# Fitting a nanobody to the helical face of an HPt domain

How do you cover a greasy patch of protein that has acids all around its rim? That is the problem posed by our target, an HPt domain-containing protein from Thermodesulfobacteriota. Its helices present leucines, an isoleucine and a phenylalanine, mixed with small serines and alanines and bordered by glutamates and an aspartate. A binder has to shield the hydrocarbon from water without leaving those polar groups stranded.

Here is the target: MADLQWNRDFALEQTGGDEELLEELLELFTISSAGDLEELKAAVAAEDPEEVIKAAHSIKGASASLGIEAIRELALAMEEDARQGSIGVARSRLAELEDLLALVQRI

And here is the starting nanobody: EVQLVESGGGLVQPGRSLTLSCAASGSIDGPYVDGWYRQAPGKQRELVAAIAGERTLYADSVKGRFTISRDNAKNSIYLQMNSLRPEDTALYYCARYPPENLLRVYWGQGTQVTVSS

Predicted complex (target, then binder):
């Protein structure tokens, strides 16, 4: 949890204090982000900045809504770099993103 | 803007099967997470199954008996329920989650499934 910089209070406020809803959203995040991660890996392999943008944007938005700040910041960096036509940030930090996503499964 | 309409509920005997359908309308770009929830009388709503792309999630109580699927061409989500038990009796809801904000869930009105002899 320290590595995720997870703002649980913010996430709980977004659900109106509904702890069961928050837990369900985290489960949905894990299956959604696993799909986005696979799309991101494919986009990097294809050197396709537009597909990096799509995958990173989805991860950024979902993590932002749940207060998972480390993932949001990393996805934002990948998205911004890809909007400039570069996949360099996505390529170099993909393993970091994968590790962070695995940590979400343990919270 | 997104509307979800469930169908396929009814009264069935234990051990029988039902297929629930959810017709979605409205257009949202990008991949979405779809799910089925149920709420039995006096209990809290619980997640039954969810699907995102090719990945699925099931509640332990329904694994091996229920299958969620999606037909993107028809914009429809299905729940195949086999080996139904009395404890599966509930109001079943379809839900759709936008990919970039999972808190903006859209709900259907629900379809009743009753499993009784």
């Amino acid at each position: 949890m320290a590595d995720l910089q997870w703002n649980r209070d913010f996430a709980l406020e977004q659900t109106g204090g509904d702890e069961e809803l928050l837990e369900e959203l985290l489960e949905l995040f894990t299956i959604s982000s696993a799909g986005d991660l696979e799309e991101l890996k494919a986009a990097v392999a294809a050197e396709d900045p537009e597909e990096v943008i799509k995958a990173a944007h989805s991860i950024k938005g979902a993590s932002a809504s749940l207060g998972i700040e480390a993932i949001r910041e990393l996805a934002l960096a990948m998205e911004e770099d890809a909007r400039q036509g570069s996949i360099g940030v996505a390529r170099s930090r993909l393993a970091e993103l994968e590790d962070l996503l695995a940590l979400v499964q343990r919270i | 803007e997104v509307q979800l309409v469930e169908s396929g509920g009814g009264l069935v005997q234990p051990g029988r099967s039902l297929t629930l359908s959810c017709a979605a309308s409205g257009s949202i770009d990008g991949p979405y997470v779809d799910g089925w929830y149920r709420q039995a009388p006096g209990k809290q709503r619980e997640l039954v199954a969810a699907i995102a792309g090719e990945r699925t999630l099931y509640a332990d109580s329904v694994k091996g008996r229920f299958t969620i699927s999606r037909d993107n061409a028809k914009n429809s989500i299905y729940l195949q329920m086999n080996s139904l038990r009395p404890e599966d009796t509930a109001l079943y809801y379809c839900a759709r989650y936008p990919p970039e904000n999972l808190l903006r869930v859209y709900w259907g009105q629900g379809t009743q499934v009753t499993v009784s002899s």

All the structures and effects we will discuss are computed from models of the interface, and none is measured. Residues are numbered sequentially along each chain, not by an antibody scheme. Each variant is built on the best design so far, the reference, and compared with it.

## 1. P99→A

We begin in the binder's CDR3 with P99→A, and predicted affinity increases greatly. The proline only grazes target S58 and A62, and alanine lies just as lightly against them and S32. The differences appear nearby: binder E100 gains a hydrogen bond to target H57, while binder L103 leaves target L25. Removing the rigid ring plausibly lets the loop settle into a better position. A99 enters the reference.

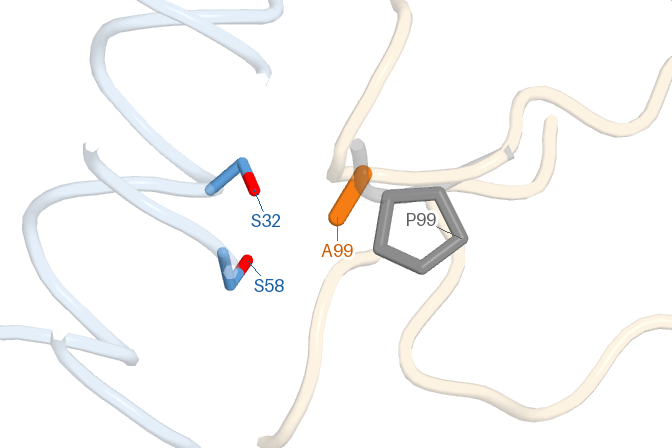
P99→A beside target S32 and S58, with the old side chain in gray, the new one in orange and target residues in blue. Each close-up shows one of several predicted models, with close polar atoms joined by dashes; the text follows the consensus of the predictions, so the two can differ.

## 2. Y32→P

In CDR1, Y32→P is predicted to bind worse. Neither residue keeps up a contact with the target, yet binder E100 loses its hydrogen bond to target H57, even as binder L102 picks up target L28. Proline restricts the backbone, so a distortion may spread from CDR1 to CDR3. We keep the tyrosine.

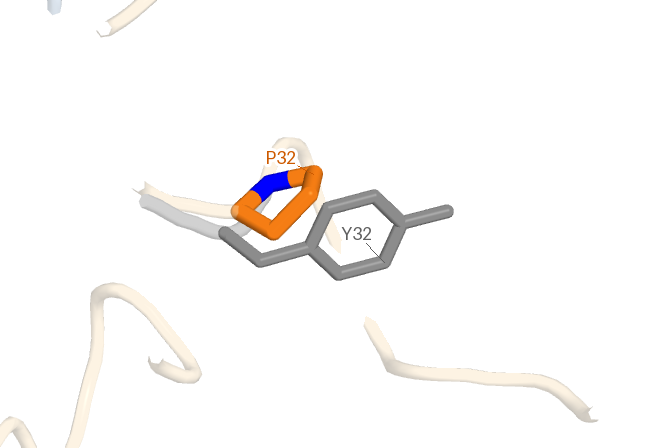
Y32→P, with no target residue near enough to be drawn.

## 3. A50→K

The change A50→K, in CDR2, comes out far behind in the prediction. Alanine lightly touches target L28 and I31. With lysine, the binder cannot be placed reliably, so we have no new contacts to interpret. A long, charged side chain probably finds too little room beside this nonpolar surface, and A50 stays.

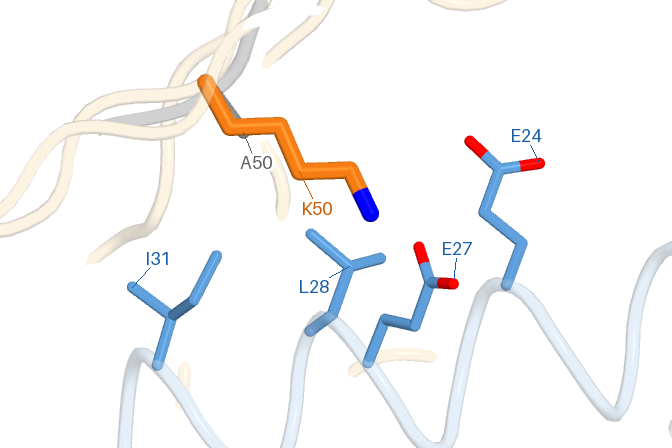
A50→K with target E24, E27, L28 and I31.

## 4. V33→G

For V33→G in CDR1, the predicted effect is strongly negative. Valine rests against target S32, and glycine leaves no lasting contact. The rest of the interface shifts: the binder gains contacts around target E24, L25 and L28, but its L102 and L103 let go of target A62 and S65, respectively. Valine may both fill space and steady the loop, and it remains.

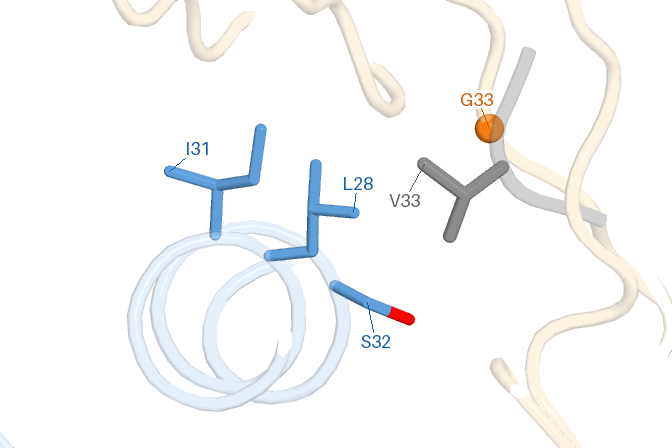
V33→G near target L28, I31 and S32.

## 5. A99→D

Back in CDR3, A99→D is predicted to impair binding. Where alanine makes only glancing contacts, aspartate forms a hydrogen bond to target S32. But it also brings a negative charge close to target D36. Repulsion, along with the cost of stripping water from a carboxylate, likely outweighs the new bond. The reference keeps alanine.

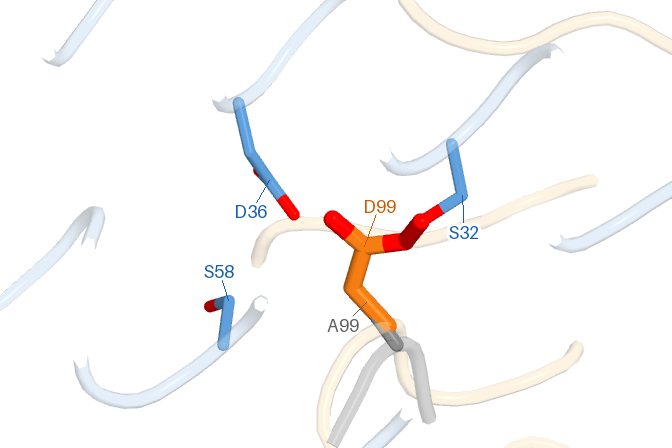
A99→D among target S32, D36 and S58.

## 6. R55→A

With R55→A in CDR2, predicted affinity stays about the same. Arginine lies across target I31 and A34 and forms a salt bridge with E38. Alanine retains only I31, which binder V33 now also touches. An exposed salt bridge often earns little because water competes for both charges, and that may be the case here. R55 remains in the reference.

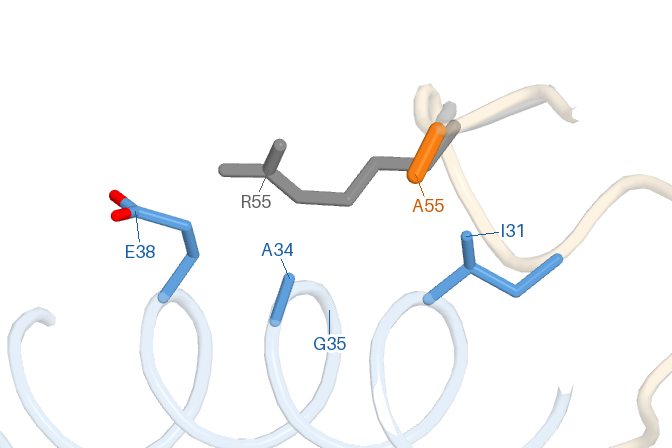
R55→A facing target I31, A34, G35 and E38.

## 7. L102→F

Predicted affinity decreases with L102→F in CDR3. Leucine sits against target F29 and A62. Phenylalanine keeps these, reaches L28 and L66, and adds a backbone hydrogen bond to target S65. Meanwhile, binder E100 loses its bond to target H57. The larger ring may win its contacts by displacing the surrounding loop, so we stay with leucine.

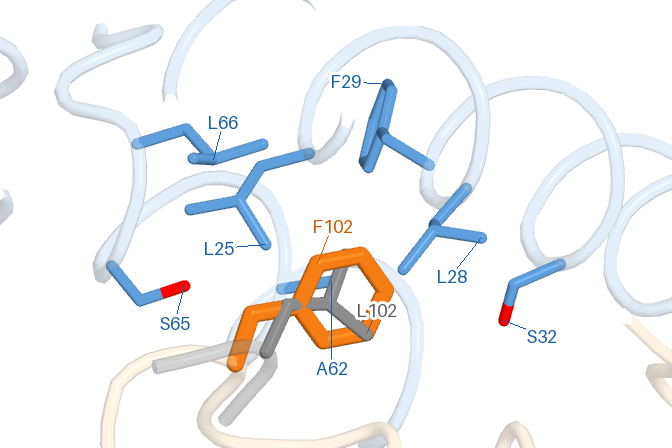
L102→F amid target residues including L28, F29, A62, S65 and L66.

## 8. Y97→E

Also in CDR3, Y97→E comes out roughly level in the prediction. Tyrosine lies against target L25 and L28, which glutamate merely brushes. Binder L47 and L102 now cover L28, and L47 adds a backbone hydrogen bond to target E24, although L102 loses target A62. These rearrangements may offset the missing ring. The reference is unchanged.

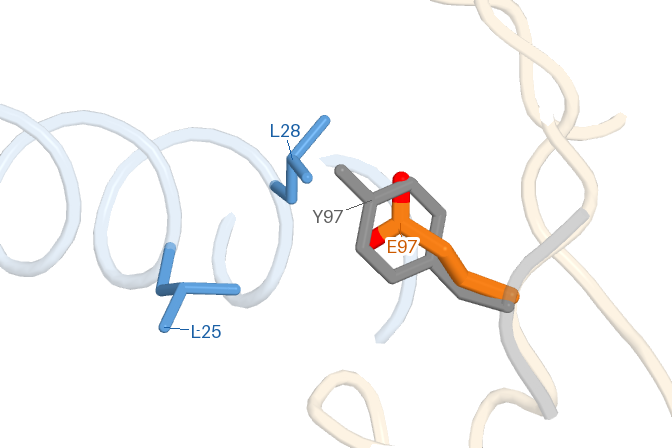
Y97→E next to target L25 and L28.

## 9. R104→V

The CDR3 change R104→V is predicted to improve binding. Neither side chain engages the target consistently, so direct contacts do not explain the result. Elsewhere, binder framework residue Y37 comes to rest on target E24, and binder L102 gains target L28. Perhaps valine favors a loop shape that seats these residues better. We carry V104 forward alongside A99.

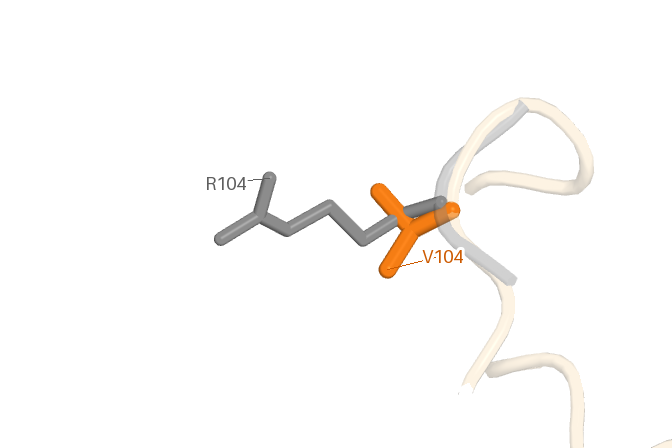
R104→V, with no target residue within drawing distance.

## 10. A52→V

In CDR2, A52→V has a negative predicted effect. Both residues sit against target I31 and S32, so the added methyl groups find no new partner. Binder V33, however, loses target L28, and binder Y37 loses target E24. This suggests that extra bulk acts as a wedge, lifting other parts of the binder off the helix. Alanine is retained.

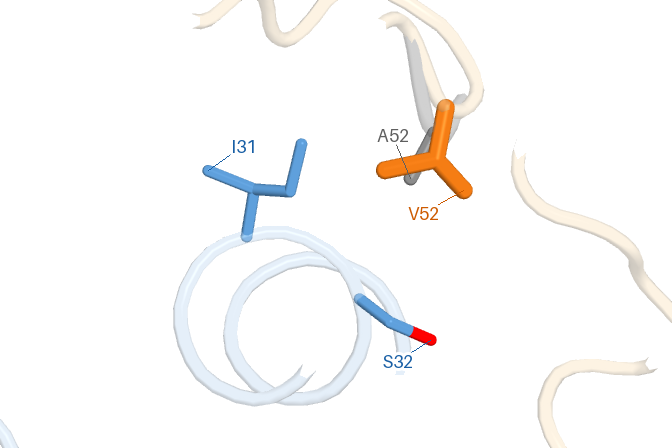
A52→V against target I31 and S32.

## 11. T56→W

The change T56→W, again in CDR2, leaves predicted binding essentially unchanged. Threonine and tryptophan both just skim target I31, and no contacts shift elsewhere. A large aromatic ring needs a surface to cover, and this position seems to point mostly toward solvent. We continue with threonine.

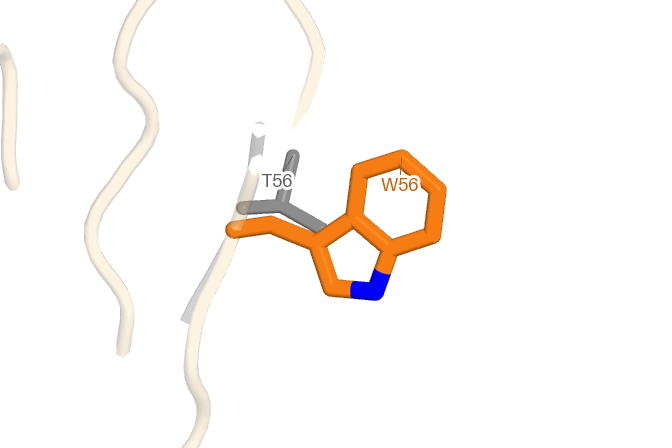
T56→W, with no target residue close enough to appear.

## 12. P31→I

The variant with P31→I in CDR1 is predicted to bind worse. Isoleucine, like proline, makes only marginal contact with target D36 and S58. Farther away, binder Y37 and L47 come off target E24, and binder L102 comes off target L28. The proline may matter for the backbone shape it imposes, and it stays in the reference.

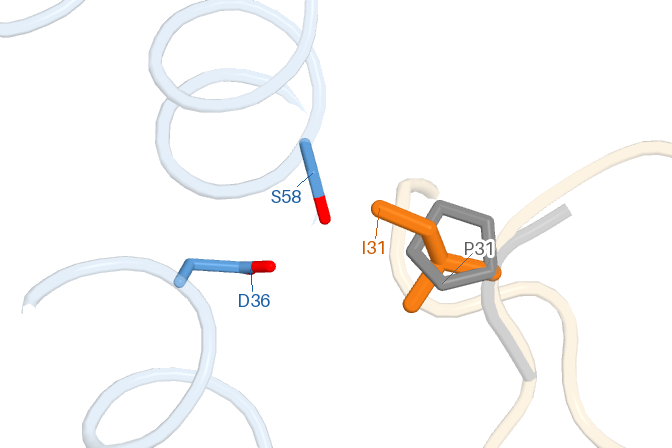
P31→I near target D36 and S58.

## 13. P31→L

At the same position, P31→L comes out behind in the prediction. Leucine keeps the faint contact with target D36 but not with S58, and nothing else changes, so the contacts explain little. What leucine and isoleucine share is greater bulk and the absence of proline's ring, which hints that CDR1 prefers a compact, constrained residue here. P31 stays.

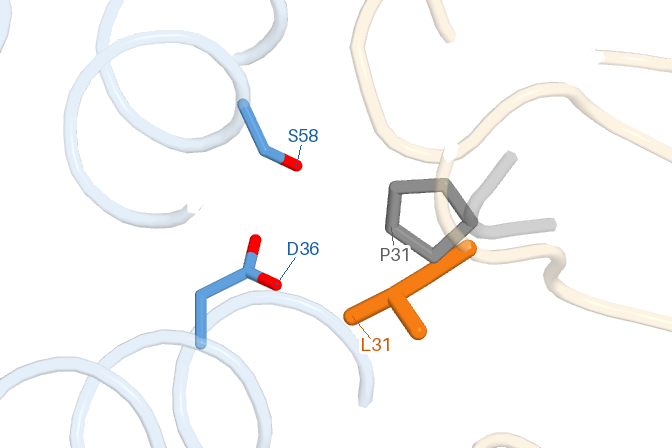
P31→L alongside target D36 and S58.

## 14. L102→V

With L102→V in CDR3, predicted affinity decreases sharply. In the current reference, leucine nestles against target L28, F29 and A62. The valine variant yields no trustworthy bound arrangement, so its contacts are unknown. Valine is shorter and branches right beside the backbone, and it may fail to reach into this hydrophobic patch. We keep leucine.

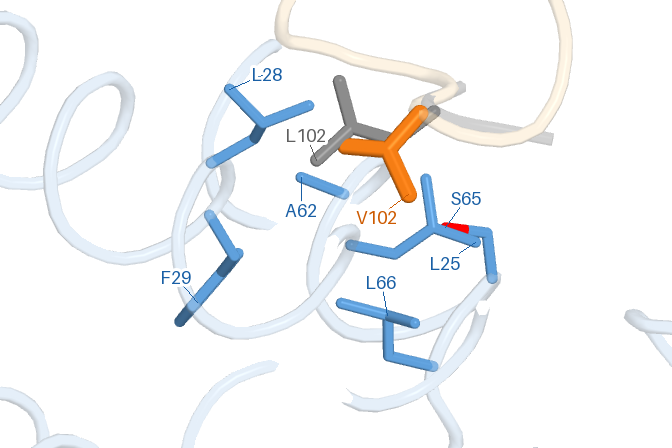
L102→V with target L25, L28, F29, A62, S65 and L66.

## 15. E100→L

Nearby in CDR3, E100→L is predicted to impair binding severely. Glutamate hydrogen-bonds to target H57, and its backbone bonds to the backbone of target A62. Leucine replaces these with simple packing against target H57 and S58. Binder Y97 gains target L25, but binder Y37 and L102 lose target E24 and L28, respectively. Hydrogen bonds are directional and probably position this loop in a way that leucine's packing cannot. E100 remains.

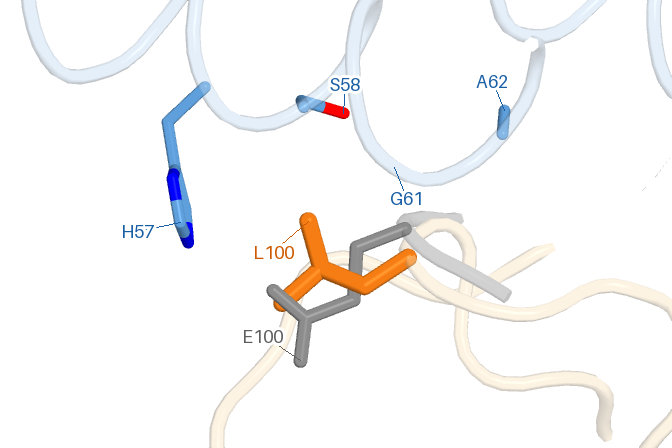
E100→L beside target H57, S58, G61 and A62.

## 16. L102→I

For L102→I, the predicted effect is large and negative. Isoleucine keeps target F29 but trades L28 and A62 for L25 and L66, while binder N101 gains a hydrogen bond to target S65. Because leucine and isoleucine are isomers, shape is the likely cause. Isoleucine, like valine, branches at the beta carbon, which this position appears to tolerate poorly. The reference stands.

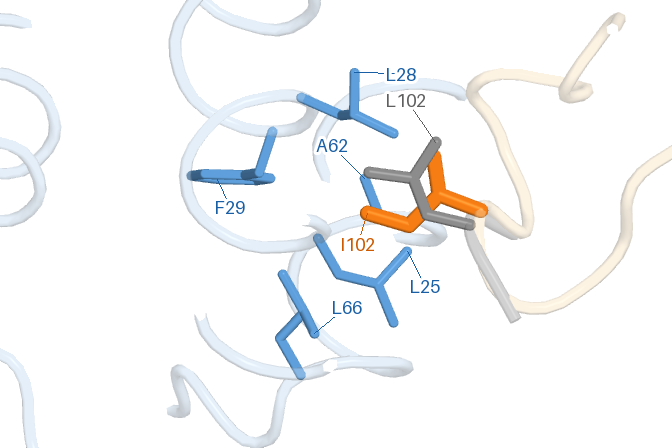
L102→I among target L25, L28, F29, A62 and L66.

## 17. Y97→R

The CDR3 change Y97→R comes out ahead in the prediction. Tyrosine in this reference leans on target L28. Arginine preserves that contact and adds a salt bridge to target E24, while binder L103 regains target L25. Its hydrocarbon stem and charged tip suit a place where nonpolar surface meets an acid. Since glutamate here was about neutral on an earlier reference, the ring seems dispensable, and reach may matter along with charge. R97 joins the reference.

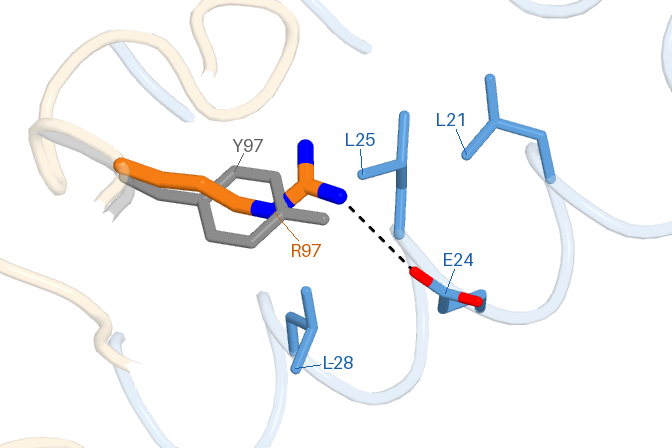
Y97→R facing target L21, E24, L25 and L28.

## 18. L102→F

Now with R97 and V104 present, L102→F is again predicted to bind worse. Phenylalanine keeps leucine's contacts with target L28 and F29 and adds S32 and A62. Its backbone and binder N101 also form hydrogen bonds to target S65. But binder E100 loses its backbone bond with target A62, and binder L103 loses target L25. In both backgrounds the ring disturbs E100, which may be why the extra packing does not pay. Leucine stays.

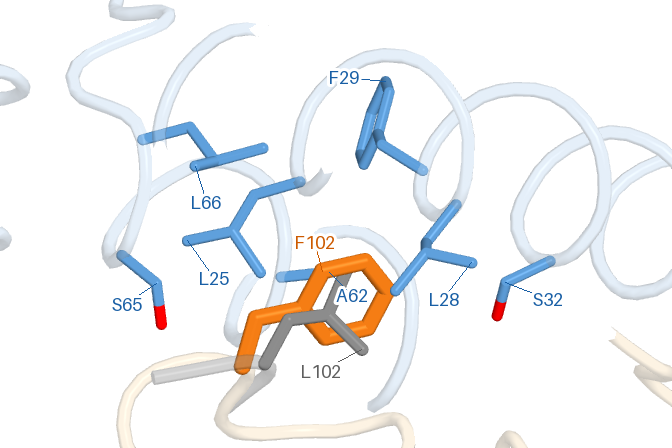
L102→F with target residues including L28, F29, S32, A62 and S65.

## 19. A52→S

In CDR2, A52→S makes no appreciable difference to predicted affinity. Serine rests against target I31 and S32 just as alanine does, and the other contacts hold. Set beside the valine variant, this suggests that size matters more than polarity here. The reference keeps alanine.

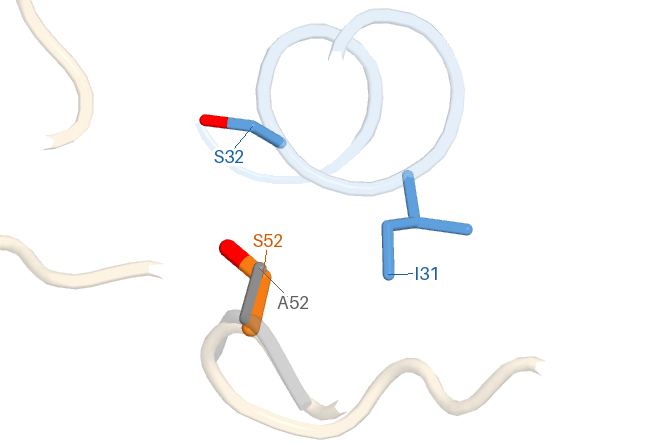
A52→S next to target I31 and S32.

## What this target asks of a binder

The best design overall combines P99→A, R104→V and Y97→R. It is predicted to bind far better than the starting nanobody, and its interface is modelled with confidence.

Here is its sequence: EVQLVESGGGLVQPGRSLTLSCAASGSIDGPYVDGWYRQAPGKQRELVAAIAGERTLYADSVKGRFTISRDNAKNSIYLQMNSLRPEDTALYYCARRPAENLLVVYWGQGTQVTVSS

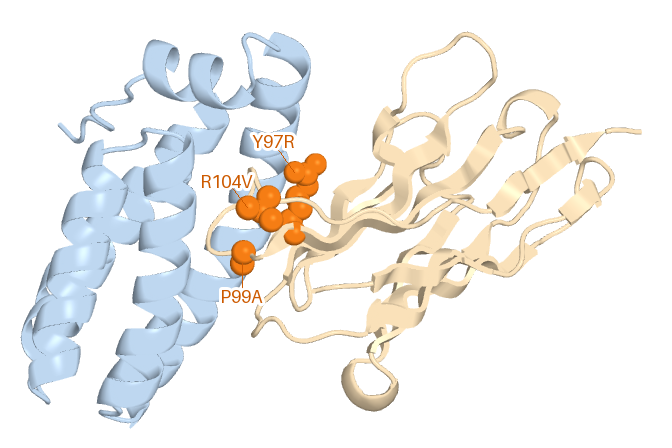
The whole final complex, with the target in pale blue, the binder in pale orange and the side chains that differ from the start as orange spheres.

So how do we cover a greasy patch with an acidic rim? At the center, the predictions favor nonpolar side chains of closely matched shape. Binder L102 covers target L28 and F29, and leucine is preferred there to phenylalanine and, by a wide margin, to valine or isoleucine. Binder V33 also meets target L28, and binder L103 spans target Q14, L25 and S65. In CDR2, A52, R55 and L57 gather around target I31.

At the rim, the predictions favor well-placed polar partners. Binder E100 holds target H57 and the backbone of A62. Binder R97 pairs with target E24, which the framework also engages through a hydrogen bond from Y37 and packing from L47. The salt bridge from binder R55 to target E38 appears optional.

Around these contacts, the predictions favor small residues at binder positions 50, 52 and 99, together with P31, Y32 and V104, which probably act through loop shape. They disfavor an acid beside target D36, lysine at binder position 50, glycine at 33 and leucine at 100. On this surface, an added contact tends not to improve predicted binding when it unsettles the contacts already in place.